Mutating a minibinder against dihydrodipicolinate reductase

The target is dihydrodipicolinate reductase from Paracoccaceae.

Target sequence: MRLAAILTALLSGPALAERITSRDAFLSLVDQRRLTTIGVTLVVTPDGRIGGSAFGSDVRGDWTWDSGWFCRTLAWGSRSWPRNCQLVVRDGDQLRFTSDKGAGDSATLRIR

Starting binder: QEEVTEDDFSKKEKKSLRLIAKQLAKQLKKKGKKVSKKKIFKIALKVLKKIKDFVAGGDSAESFERFLKDESLLPKPLTHYFISFPFQ

All structures and binding effects described here are computed, not measured.

Design 1. Binder Ser16 touches target Phe55 and hydrogen-bonds to the Gly56 backbone, while binder Val55 rests on target Trp76 and bonds through its backbone to Ser78. Would you keep S16L/V55E or drop it? Result: Either way; predicted binding hardly shifts, and the starting binder remains the running best. Glu55 adds a hydrogen bond to target Ser57, while Leu16 trades the Gly56 bond for contact with Gly39. Gains and losses may cancel.

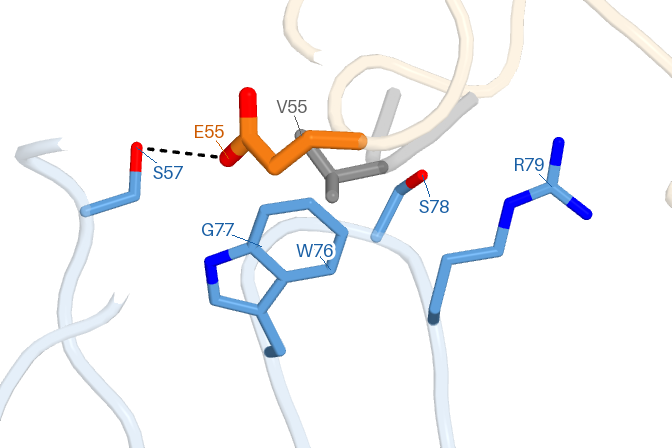
V55E beside target Ser57, Trp76 and Ser78, with the old side chain gray, the new one orange and target residues blue. Only one of the repeated predictions is pictured each time, with dashes for its possible hydrogen bonds; the text counts only contacts that most of the models share.

Design 2. Binder Gln23 touches target Ile38, and binder Phe54 lies against target Trp76, Arg79 and Trp81. Does binding rise after Q23K/F54K? Result: No, it is predicted to fall sharply. No reliable bound arrangement emerges. Lysine is plausibly a poor substitute for a ring among two tryptophans and a positive arginine, though either mutation could be responsible.

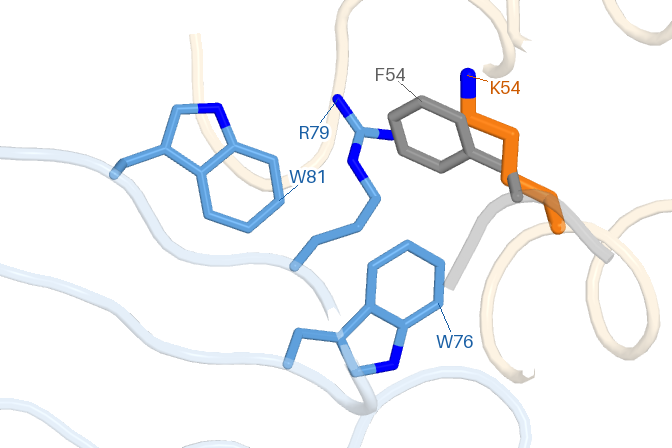
F54K with target Trp76, Arg79 and Trp81.

Design 3. F54L/L78K replaces that same binder ring along with Leu78, a helix 4 residue with no lasting target contact. Does binding get worse or better? Result: Much worse, by prediction. The binder cannot be placed with confidence. Leucine may lack the flat surface that suits the target's tryptophans, or Lys78 may disturb the binder's own packing.

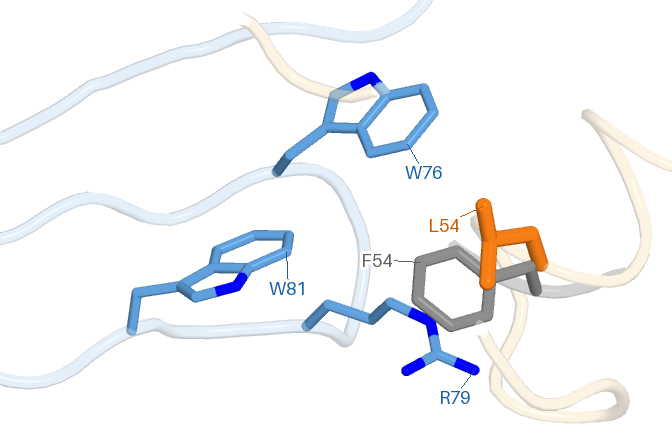
F54L with target Trp76, Arg79 and Trp81.

Design 4. Binder Val55 and Phe85 both touch target Trp76, with Phe85 also reaching Val40 and Ala54, and binder Pro86 meets target Trp81. Is V55L/F85Y/P86Q worse at binding than the running best? Result: Yes, it is computed to be far worse. The complex is too uncertain to read contacts from. Adding polar groups to a largely hydrophobic patch could be costly, but the three effects cannot be separated.

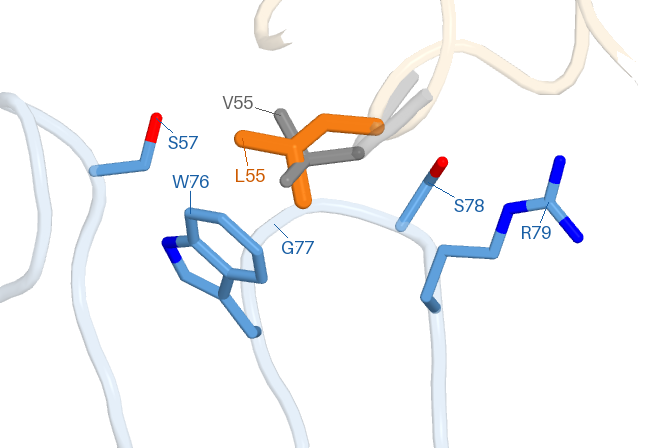
V55L near target Ser57, Trp76 and Ser78.

Design 5. Binder Leu19, in helix 1, only grazes target Gly39, and the backbone of binder loop residue Asp59 hydrogen-bonds to target Arg79. Would you keep L19E/D59E or drop it? Result: Keep it; predicted binding improves, making this the running best. Glu19 hydrogen-bonds to the Gly39 backbone, Glu59 retains the Arg79 bond, and binder Leu48 now reaches target Phe55. Turning a marginal contact into a polar anchor may help, although neither mutation is tested alone.

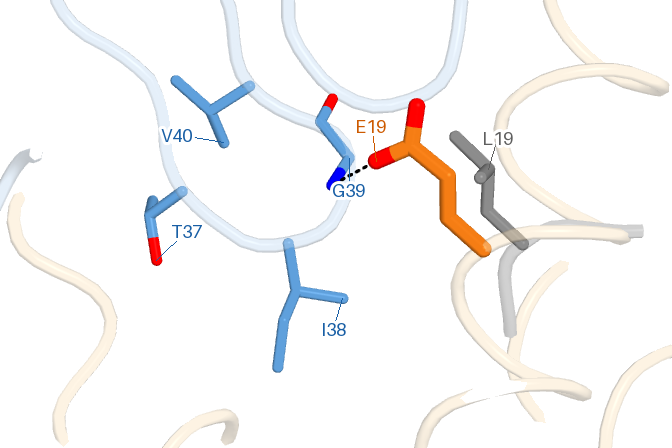
L19E beside target Thr37, Ile38, Gly39 and Val40.

Design 6. Binder Ile20 leans on target Phe55, and binder Phe54 on target Trp76 and Arg79. Does binding rise after I20L/F54Y? Result: No, modelled binding drops steeply. There is no dependable pose, so contacts cannot explain the loss. Both mutations look conservative, but altered branching, an added hydroxyl or their combination may upset a close fit.

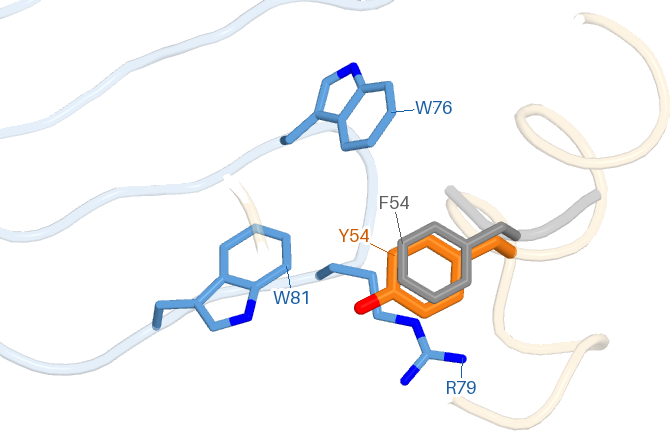
F54Y with target Trp76, Arg79 and Trp81.

Design 7. Binder Ile20 touches target Phe55, while Phe87, in the binder's tail, nestles among target Val59, Leu74, Trp76 and Trp81. Does binding get worse or better with I20V/F87N? Result: Worse, the prediction says. Val20 still meets Phe55, but Asn87 only brushes target Trp81, Ser99 and Asp105. Losing a large ring from a hydrophobic patch seems the likelier cause.

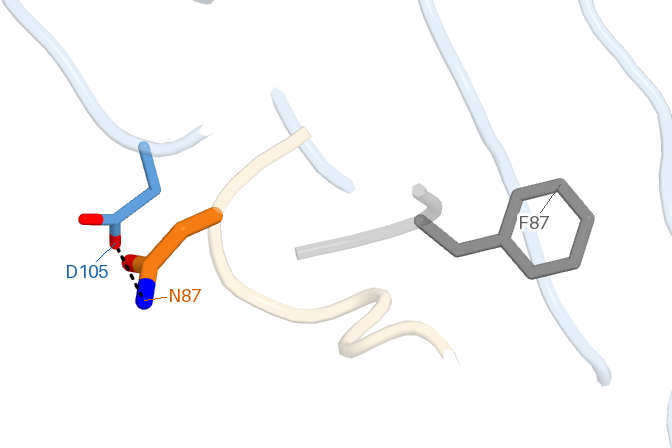
F87N near target Asp105, with the old binder laid onto the new pose.

Design 8. Binder Ala56 grazes target Ser78, binder Gly57 bonds to it through the backbone, and binder Phe87 occupies the hydrophobic patch just described. Is A56Y/G57Y/F87R worse at binding than the running best? Result: Yes, it is predicted to be worse. Tyr56 reaches target Ser57 and Gly77, Tyr57 holds no stable contact, and Arg87 forms a salt bridge with target Asp105. These gains probably fail to repay the lost backbone bond and aromatic packing.

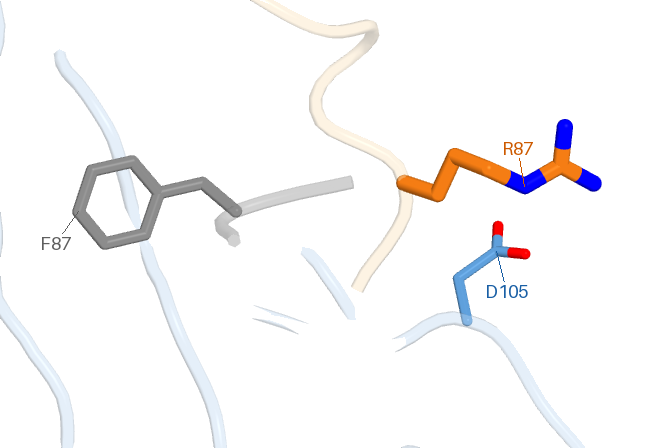
F87R near target Asp105, with the old binder laid onto the new pose.

Design 9. Binder Lys12 now only skims target Gly56, while binder Val55, near the end of helix 2, contacts target Trp76 and Ser78. Would you keep K12R/V55K or drop it? Result: Keep it; computed binding improves, and it becomes the running best. Arg12 lies against Gly56 and forms a salt bridge with target Asp58. Lys55 preserves valine's contacts, touches target Gly77 and hydrogen-bonds to Ser57. Both long side chains may help by packing with their stems while their tips reach polar partners.

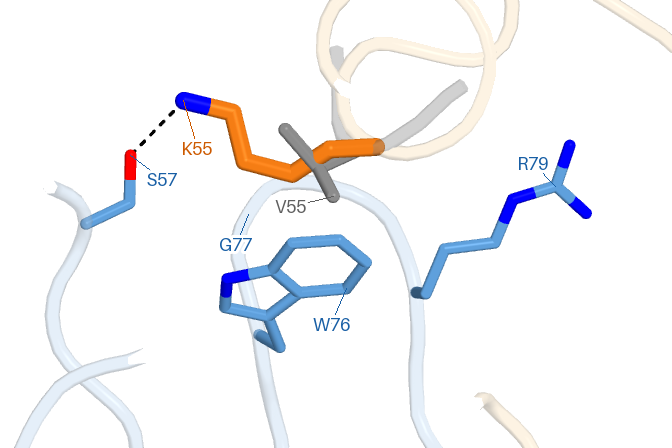
V55K with target Ser57, Trp76, Gly77 and Arg79.

Design 10. Binder loop residue Gly58 has no persistent target contact, whereas binder Phe85 touches target Val40, Ala54, Phe55 and Trp76. Does binding rise after G58D/F85M? Result: Yes, it is predicted to rise, and both mutations carry forward. Asp58 finds no steady partner and Met85 keeps only Phe55, but binder Phe87 gains contacts with target Ala54 and Trp76 and a backbone bond to Trp81. Flexible methionine may let the tail settle differently; the mutated residues' own contacts do not explain the gain.

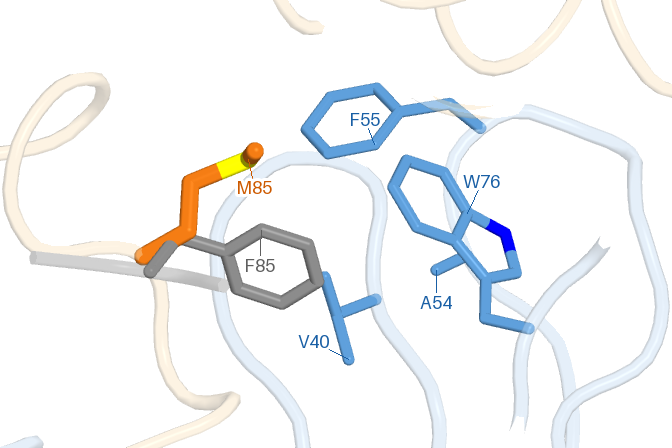
F85M with target Val40, Ala54, Phe55 and Trp76.

Design 11. Binder Glu59 bonds through its backbone to target Arg79, and binder Pro86 now sits against target Val40. Does binding get worse or better with E59Y/P86Y? Result: Far worse, as modelled. Tyr59 keeps the backbone bond and Tyr86 meets target Trp76, but binder Phe87 loses target Ala54, Leu74 and Trp76. The new ring at 86 may displace its neighbour, and removing a negative charge near Arg79 may also cost something.

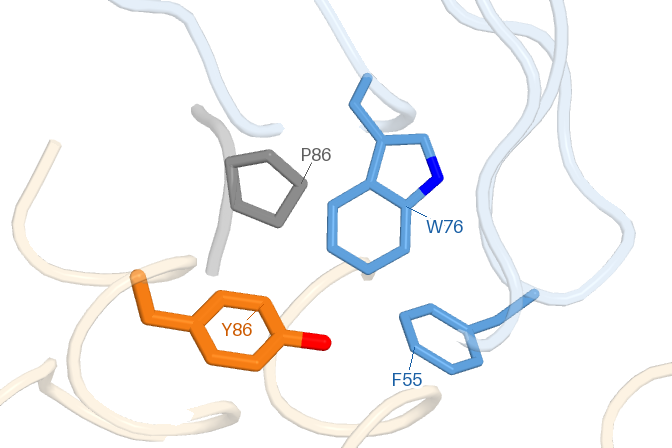
P86Y near target Phe55 and Trp76, with the old binder laid onto the new pose.

Design 12. Binder Ser16 touches target Phe55, binder Pro86 touches target Val40, and binder Tyr81 contacts target Thr37 and Ile38, hydrogen-bonding to the latter's backbone. Is S16A/Y81F/P86L worse at binding than the running best? Result: No, it is predicted to be better and takes over as the running best. Ala16 stays on Phe55, Phe81 lies against Thr37, Val40 and Phe55, and Leu86 meets target Trp81 with both packing and a backbone hydrogen bond. Together these may outweigh the lost hydroxyl bond and the hydrophobic contacts that binder Phe87 gives up here too.

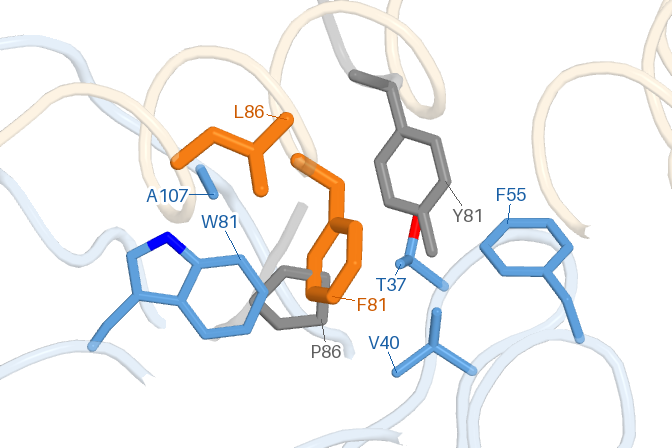
Y81F/P86L with target Thr37, Val40, Phe55 and Trp81, the old binder laid onto the new pose.

Design 13. Binder Ala16 touches target Phe55, while binder Lys55 runs along target Trp76 and Gly77 and hydrogen-bonds to Ser57 and Ser78. Would you keep A16T/K55I or drop it? Result: Drop it; predicted binding suffers badly. Thr16 retains Phe55, and Ile55 retains Trp76 and Ser78 but loses Ser57 and Gly77. Binder Glu19 and Ala56 also lose their hydrogen bonds to the target. Isoleucine's lack of a polar tip, or crowding by branched threonine, could be responsible.

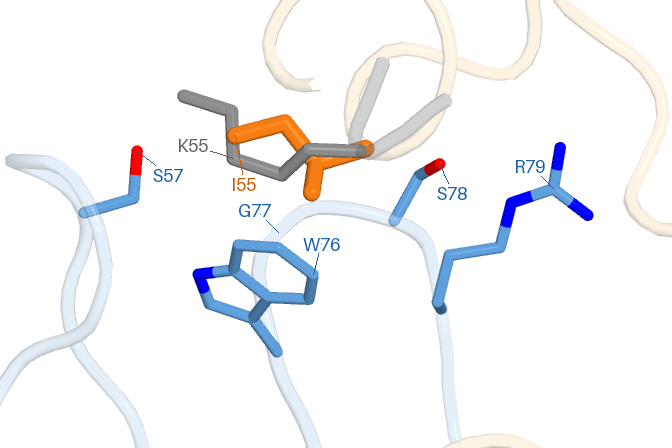
K55I beside target Ser57, Trp76, Gly77 and Ser78.

Design 14. Binder Phe54 contacts target Trp76, Arg79 and Trp81, and binder loop residue Pro75 rests on target Ile38. Does binding rise after F54Y/P75R? Result: No, it is expected to fall. Tyr54 keeps Trp76 and Arg79 but not Trp81, and Arg75 has no regular target partner. Binder Leu78, Phe82 and Ile83 also lose contacts, which suggests that the rigid proline helps position helix 4.

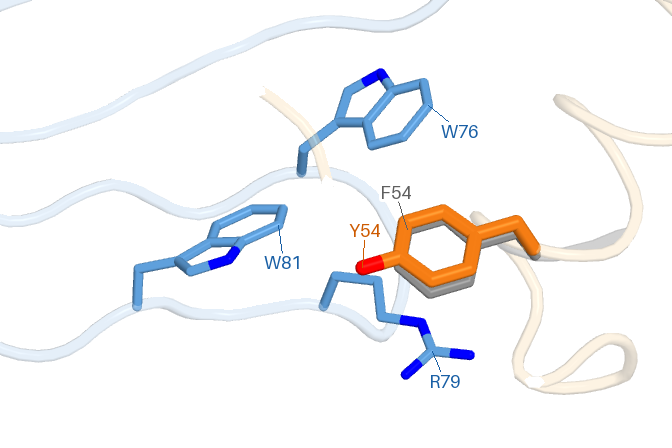
F54Y beside target Trp76, Arg79 and Trp81.

Design 15. Binder Ala16 faces target Phe55, and the backbones of binder Ala56 and Gly57 hydrogen-bond to target Ser78. Does binding get worse or better with A16K/A56L/G57Y? Result: Much worse, according to the prediction. No trustworthy pose is available to show why. A charge beside Phe55 may be unwelcome, and replacing glycine may strain the turn after binder helix 2.

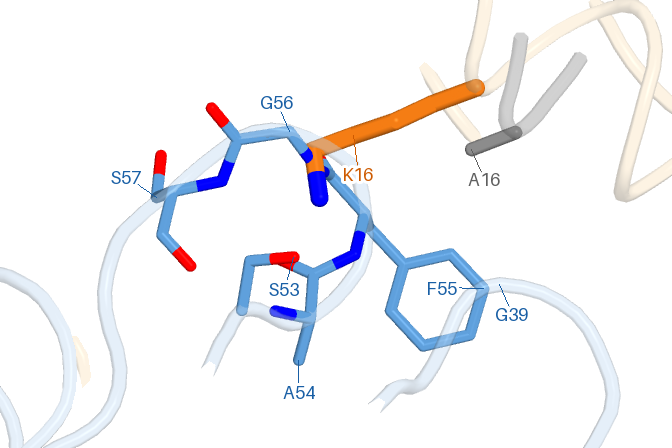
A16K near target Gly39, Phe55 and Gly56, with the variant laid onto the earlier design's pose.

Design 16. Binder Phe54 sits among target Trp76, Arg79 and Trp81, and binder Ile83 touches target Asp105. Is F54Y/I83L worse at binding than the running best? Result: No, their predicted binding is comparable, and the running best stays. Tyr54 preserves the ring's contacts, while Leu83 only grazes Asp105. Tyrosine thus seems tolerable here, hinting that its partner mutations or the surrounding sequence drive the losses in designs 6 and 14.

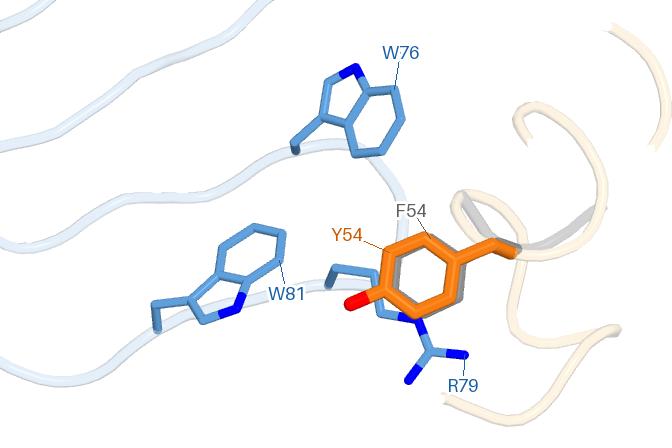
F54Y among target Trp76, Arg79 and Trp81.

The overall best is design 12, which is predicted to bind far better than the start and carries K12R/S16A/L19E/V55K/G58D/D59E/Y81F/F85M/P86L.

Final binder: QEEVTEDDFSKREKKALREIAKQLAKQLKKKGKKVSKKKIFKIALKVLKKIKDFKAGDESAESFERFLKDESLLPKPLTHFFISMLFQ

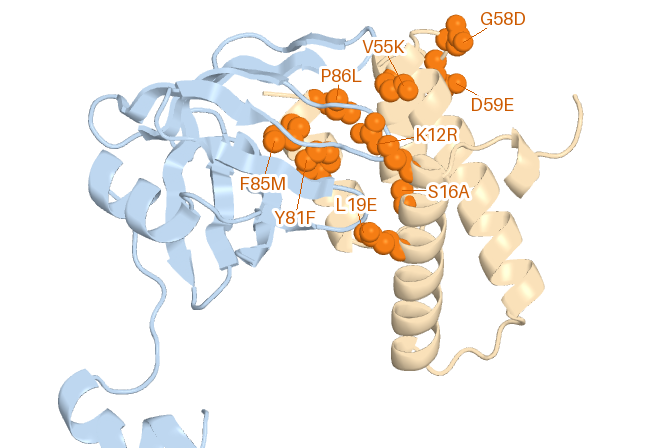
The final complex, with the target pale blue, the binder pale orange and side chains that differ from the start as orange spheres.

The predictions favor a hydrophobic cover over target Phe55, Trp76 and Trp81. Binder Ala16, Ile20, Leu48, Ile51, Leu78, Phe81 and Phe82 surround the phenylalanine, an aromatic ring at binder position 54 spans both tryptophans, and binder Leu86 meets Trp81. Around this core they favor long polar side chains: binder Arg12 for target Asp58, binder Glu19 for the target Gly39 backbone, and binder Lys55 for target Ser57. The binder backbone from 54 to 59 supplies hydrogen bonds to target Ser78 and Arg79.

Because the mutations come in groups, advice on any one position is an inference. With that caution, the predictions favor keeping binder Ile20, Gly57, Pro75 and Phe87, and avoiding lysine or leucine at 54, leucine or isoleucine at 55, threonine or lysine at 16, and glutamine or tyrosine at 86.